# Designing a minibinder against SwrAA

The site on swarming motility protein SwrAA, from Bacillaceae, mixes oily leucines and aromatic rings with positively charged lysines and small hydroxyl side chains. A binder has to cover the oily surface while leaving the polar groups with either water or a suitable partner.

Target sequence: MKKSSYQKEQVYQGLLSELSEKHTEAQSYASFNKWIRLFCMYLANYTSIKEIDQIDKACVQEYFSYLINNHKRLSLSLTDIKKSMQMIEDLLQIEVDSSLSDFSLSNMSLWNNLK

Starting binder, 94 residues: SLEEEEDEALEELLQLALKHRRLIDAHGGTGSPAVQRFQRKAEVAEKAINRFLRGEAEEEDEEAVDELENSPDPLFRQKRRAYKRARRIRRARQ

Folding the sequences together gives this model.
């Protein structure tokens, strides 16, 4: 079932509000608004998620795959991707599969997808 | 700003990791005999660079990364230079 554009905007704004409340003051997140807005836009447009408590590990892993597979279209640098992943894991206290978030040379799948 | 300079230095380091991954994939993961003999030091240095990328760099890591200068492969020497630049900028921000 697809959401209308109005419903997507309402979900986006609700998720953005809830996730922004979870932001800790610990870091300088100069790009926090950019990364969290992109995440909320992804959730509202490409998932059935409507509330923050529905975000689980599988959802975050799918989002990380989305970043990796679309980084050129989204004009994301490697640093942008790395920081966005770290922020989301910290914000949600969710640890994803290392194949999606570990930038070591041994992580063949990550680097092959970044081309 | 120093934040922007660190981001640029980190990007350079990450781009070298991508280039290195591409070269490994293109050659089936095998190196020259000289590079193979260097492998243990390269592994230690890679771990040090990974800690740095996670924000966890230790003082001992600088010595491990310095050993990359002795590599017969210029890519490892480039990685050492990129790491040193990125670490210098991060230290200046602290």
């Amino acid at each position: 079932m697809k959401k209308s554009s109005y419903q997507k905007e309402q979900v986006y704004q609700g998720l953005l509000s809830e996730l922004s409340e979870k932001h800790t003051e610990a870091q300088s997140y100069a790009s926090f608004n950019k990364w969290i807005r992109l995440f909320c836009m992804y959730l509202a447009n490409y998932t059935s998620i409507k509330e923050i408590d529905q975000i689980d590990k599988a959802c975050v892993q799918e989002y990380f795959s989305y970043l990796i597979n679309n980084h050129k279209r989204l004009s994301l640098s490697l640093t942008d991707i790395k920081k966005s992943m770290q922020m989301i894991e910290d914000l949600l206290q969710i640890e994803v599969d290392s194949s999606l978030s570990d930038f070591s040379l041994s992580n063949m799948s990550l680097w092959n997808n970044l081309k | 700003s120093l934040e922007e300079e660190e981001d640029e230095a980190l990007e350079e380091l990450l781009q070298l990791a991508l280039k290195h991954r591409r070269l490994i994939d293109a050659h089936g993961g095998t190196g020259s005999p000289a590079v193979q003999r260097f492998q243990r030091k390269a592994e230690v240095a890679e771990k040090a660079i990974n800690r740095f990328l996670r924000g966890e760099a230790e003082e001992e890591d600088e010595e491990a990364v310095d050993e990359l200068e002795n590599s017969p492969d210029p890519l490892f020497r480039q990685k050492r230079r990129a790491y040193k630049r990125a670490r210098r900028i991060r230290r200046a921000r602290q």

All structures and binding effects described here come from a structure prediction model, with no laboratory measurement behind them. Each mutant is made from the best design so far and compared with it, and every change is in the binder.

1. What happens with H to Y at position 20 and E to R at position 43? The modelled interaction gets much weaker. Binder H20, in helix 1, rests against target L105, while E43, in binder helix 2, has no steady partner. The mutant cannot be placed reliably, and neither change can be singled out.

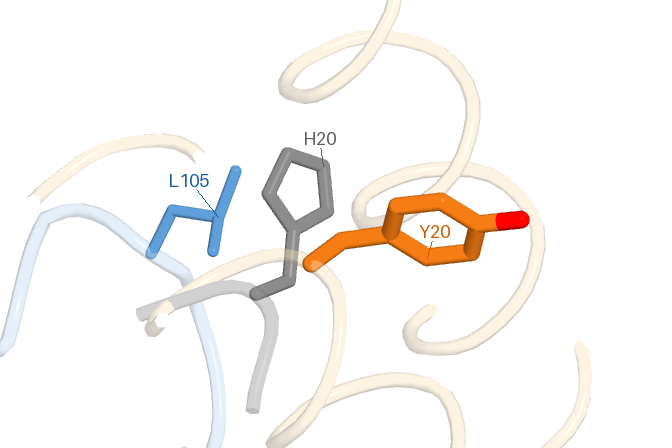
H to Y at position 20 near target L105, with the old side chain gray, the new one orange and target residues blue. In every panel, a dashed line is a polar contact in that particular model; only those that persist from model to model count as bonds in the text.

2. How does Q to Y at position 15 fare? It is far inferior by the score. The binder's glutamine lies against target L78. A bulky, rigid ring may fit poorly there, though the mutant's position is too uncertain to confirm this.

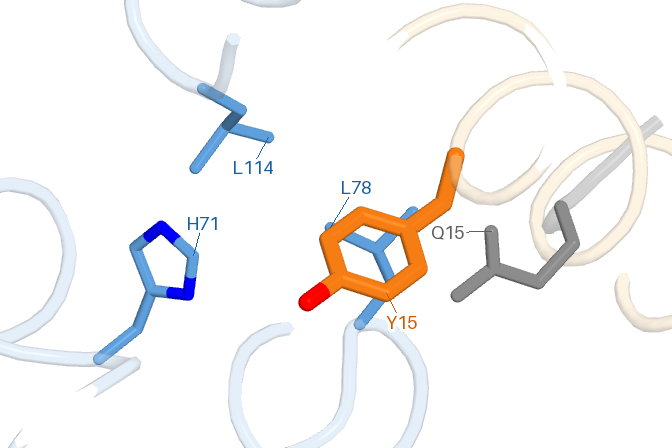
Q to Y at position 15, with target H71, L78 and L114.

3. What about H to Y at position 20 with R to Q at position 22? The modelled interaction weakens greatly. Binder R22 hydrogen bonds to the backbone of target K115, which the shorter glutamine might not reach. No dependable arrangement emerges, and the tyrosine could equally be responsible.

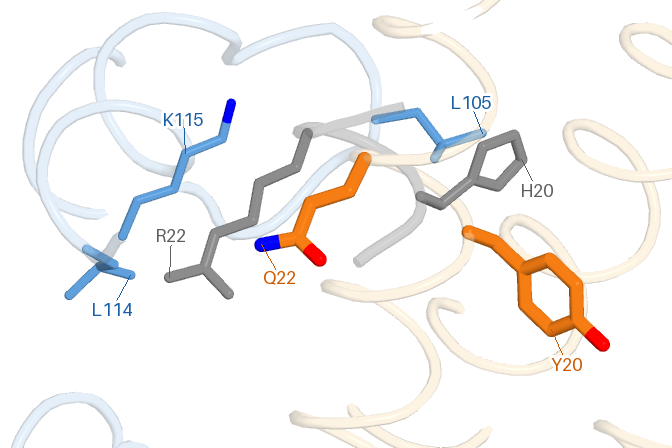
R to Q at position 22 and H to Y at position 20, with target L105, L114 and K115.

4. What does E to R at position 43 do alone? This mutant is far inferior by the score and docks without confidence. The charge reversal is therefore costly by itself, although the glutamate has no steady target contact to explain why.

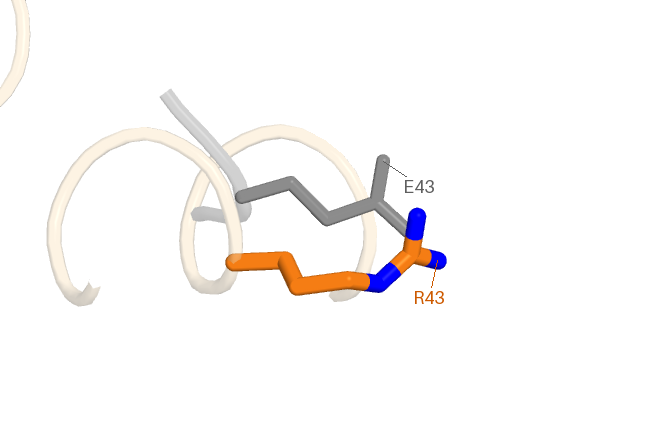
E to R at position 43, overlaid on the earlier pose, with no target residue close enough to draw.

5. Where do I to L at position 49 and K to F at position 79 lead? The modelled interaction becomes much weaker. Binder I49 has no steady partner, and K79, in binder helix 4, only grazes target L105. These sparse contacts do not explain the loss, and the mutant's placement is unresolved.

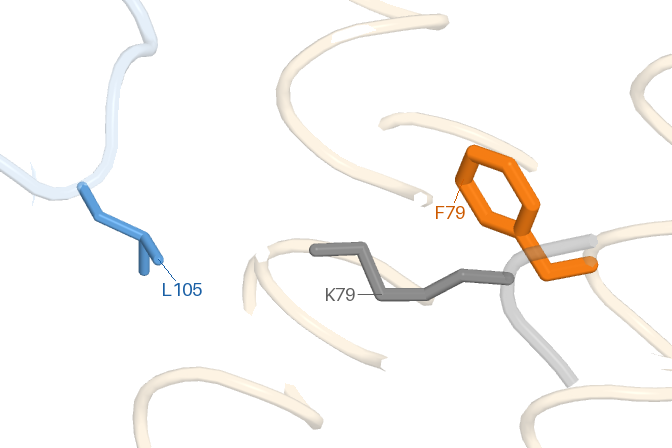
K to F at position 79, with target L105.

6. What follows from E to V at position 46? The result is far inferior by the score, with no reliable pose. The binder's glutamate leans on target L105. Valine seems a natural partner for leucine, but its short, branched side chain may lack the reach, and it suits a helix less well.

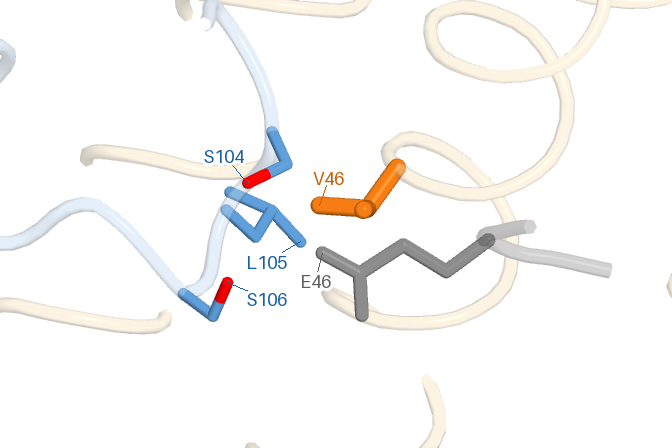
E to V at position 46, overlaid on the earlier pose, with target S104, L105 and S106.

7. How does the design respond to R to A at position 21? The modelled interaction gets stronger, and the change is carried forward. Arginine touches target M108 and W111 and hydrogen bonds to the backbone of target L105. Alanine gives up that bond but keeps both oily neighbours. Binder I24 now reaches target M108, while binder R22 stops resting on target K115. A small side chain may let the helix settle more comfortably.

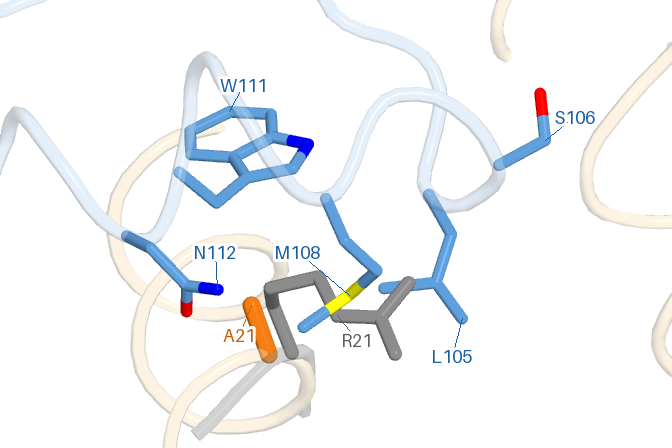
R to A at position 21, with target L105, S106, M108, W111 and N112.

8. And A to L at position 21? It is inferior by the score, so alanine stays. Leucine still touches target M108 and W111, and new contacts appear elsewhere, but binder I24 loses target M108. With both leucine and arginine trailing alanine, small size seems to matter here.

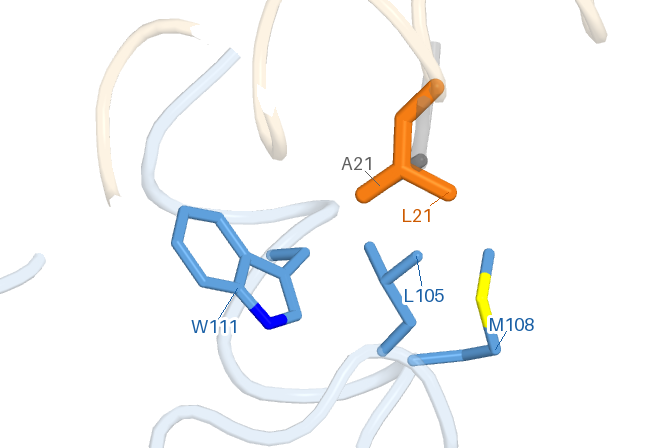
A to L at position 21, with target L105, M108 and W111.

9. What comes of E to F at position 11? The modelled interaction is much weaker, and the pose becomes uncertain. The glutamate hydrogen bonds to the backbone of target L78 and T79 and to that threonine's side chain. A phenyl ring cannot replace these bonds, which probably accounts for the loss.

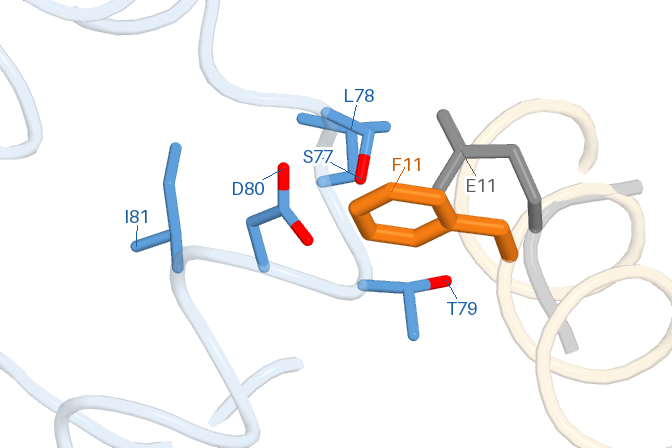
E to F at position 11, overlaid on the earlier pose, with target S77, L78 and T79.

10. What about L to I at position 18 together with E to A at position 69? The pair is superior by the score, and both are carried forward. Position 18 keeps target L78 and trades target W111 for L114 and K115. That lysine also gains binder A21 and R22 as neighbours and a salt bridge from binder D25, while A21 leaves target M108. Position 69, in helix 3, has no steady contact before or after, but the credit cannot be divided.

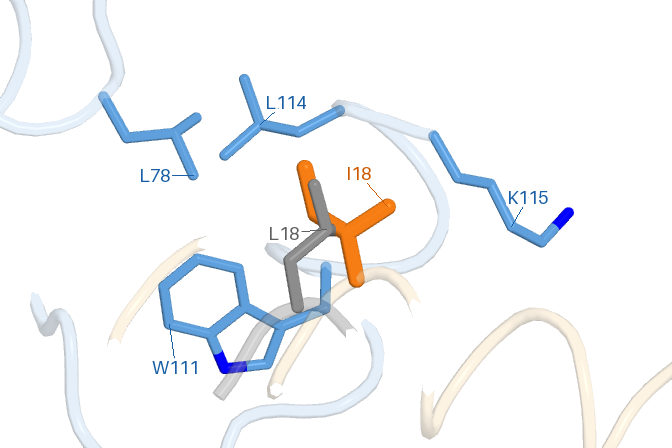
L to I at position 18, with target L78, W111, L114 and K115.

11. How do L to E at position 10 and L to F at position 14 fare? The modelled interaction gets much weaker. Position 10 goes from brushing target T79 to a salt bridge with target K82. Position 14 keeps target L78, F103 and W111 and adds K82. However, binder A21, I49 and N50 lose contacts with target K115, L105 and S104, respectively, so the local gains may come at the expense of the wider fit.

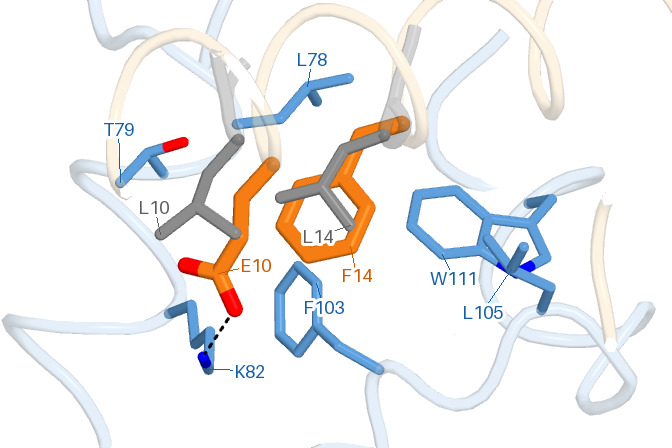
L to F at position 14 and L to E at position 10, with target L78, T79, K82, F103 and W111.

12. What if L to F at position 14 comes with Q to R at position 15? This mutant is far inferior by the score. Both original residues touch target L78, and their replacements cannot be located with confidence. Added positive charge may be unwelcome at a lysine-rich site, but the arginine is not tested alone.

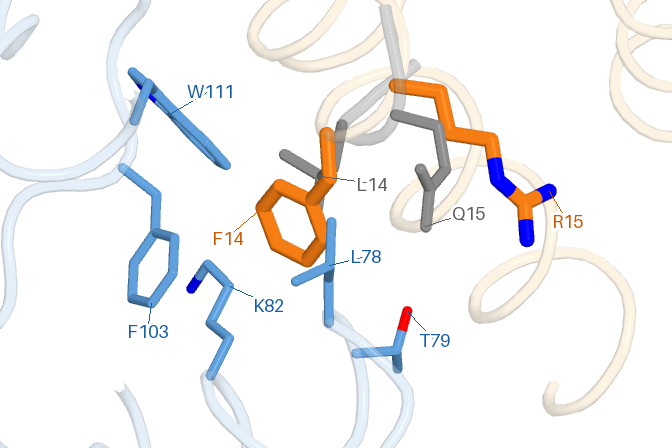
L to F at position 14 and Q to R at position 15, with target L78, K82, F103 and W111.

13. And L to F at position 14 with A to V at position 42? The modelled interaction gets weaker. The ring adds target T79 and K82 to leucine's contacts, and valine just reaches target L105, where alanine has no steady contact. Meanwhile target T79 loses its contacts with binder D7 and its side-chain hydrogen bond with binder E11. Either change could be at fault.

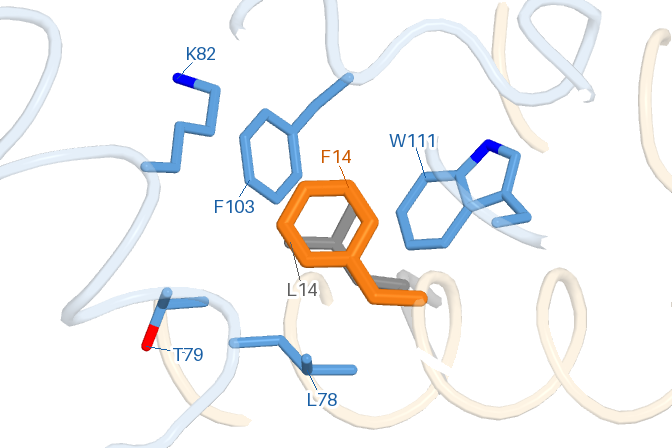
L to F at position 14, with target L78, T79, K82, F103 and W111.

14. What results from E to D at position 3 and E to R at position 11? The pair is far inferior by the score, with no trustworthy pose. Binder E3 forms a salt bridge with target K83, which a shorter acid might strain. Arginine at 11, like phenylalanine, cannot accept the hydrogen bonds that glutamate takes from the target backbone, a plausible cause of the loss.

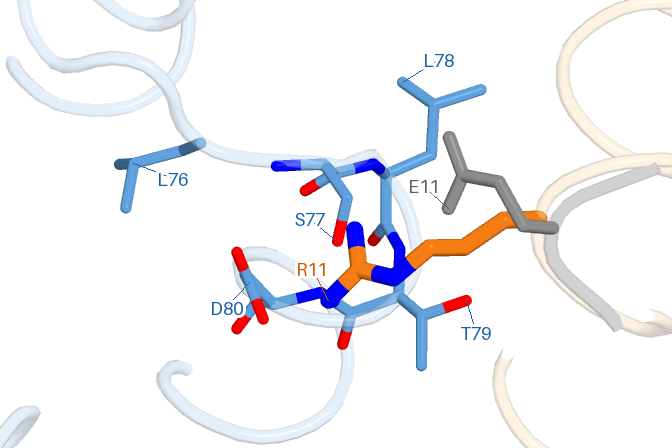
E to R at position 11, overlaid on the earlier pose, with target S77, L78 and T79.

15. What happens when L to F at position 14 accompanies I to L at position 18? The modelled interaction gets stronger, and both changes are kept. The ring again adds target T79 and K82, while the restored leucine regains target W111 and retains L78, L114 and K115. Binder N50 gains a hydrogen bond to target S106, though binder D7 and A21 lose target T79 and K115, respectively. The ring may fit better beside leucine than isoleucine, but neither change is isolated.

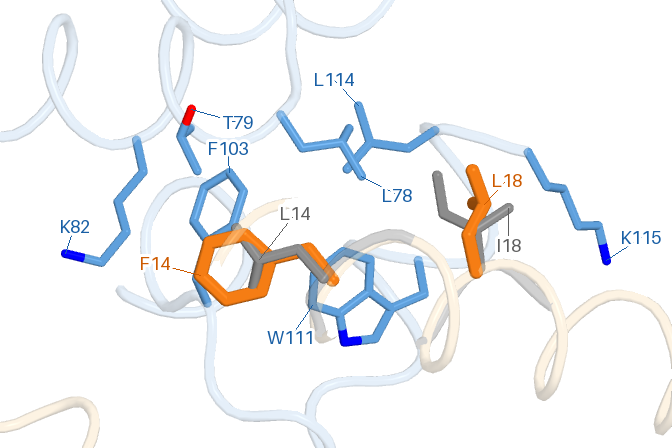
L to F at position 14 and I to L at position 18, with target L78, T79, K82, F103, W111, L114 and K115.

16. What does A to V at position 42 do alone? The modelled interaction becomes much weaker, so alanine stays. The valine and binder E46 now meet target L105, but binder I49 loses it, and binder N50 loses its hydrogen bond and packing with target S104. The extra bulk may shift helix 2, and may also have contributed in mutant 13.

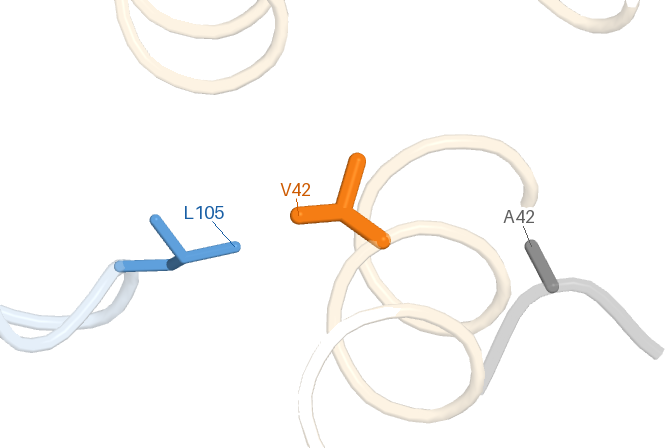
A to V at position 42, with the old binder overlaid on the new pose beside target L105.

17. How does F to Q at position 38 turn out? It is inferior by the score and is not kept. Neither residue steadily touches the target, so contacts offer no explanation. The ring may support the binder's own fold.

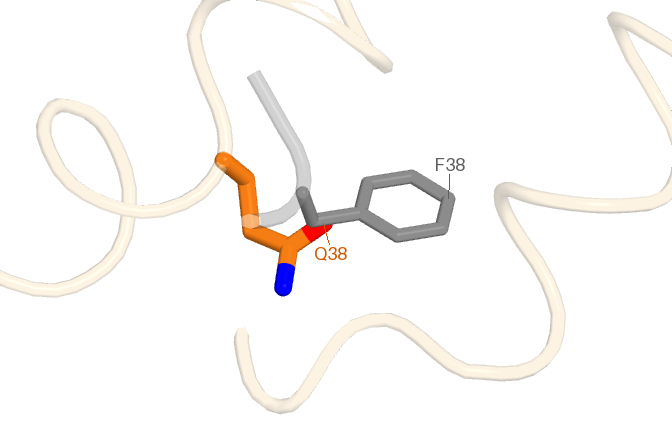
F to Q at position 38, with no target residue close enough to draw.

The best design overall is mutant 15, far superior to the start by the score and with a confidently predicted interface. It carries L to F at position 14, R to A at position 21 and E to A at position 69.

Final sequence: SLEEEEDEALEELFQLALKHARLIDAHGGTGSPAVQRFQRKAEVAEKAINRFLRGEAEEEDEEAVDELANSPDPLFRQKRRAYKRARRIRRARQ

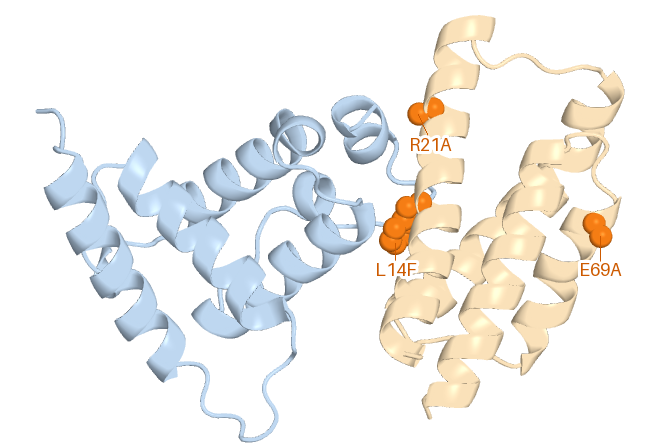
The final complex, with the target pale blue, the binder pale orange and side chains that differ from the start as orange spheres.

The predictions favor an oily centre on binder helix 1: F14 and L18 against target L78 and W111, with a small alanine at 21 beside that tryptophan. Acids flank this centre, with binder E11 accepting hydrogen bonds from the backbone of target L78 and T79, binder E3 and D7 pairing with target K83, and binder D25 with target K115. On binder helix 2, I49 and L53 cover target L105, while binder N50 hydrogen bonds to target S104 and S106.

They disfavor replacing the binder's glutamate at 11, adding bulk at 21 or 42, and placing tyrosine at 15 or valine at 46. They also favor keeping binder F38 and E43, even though neither steadily touches the target.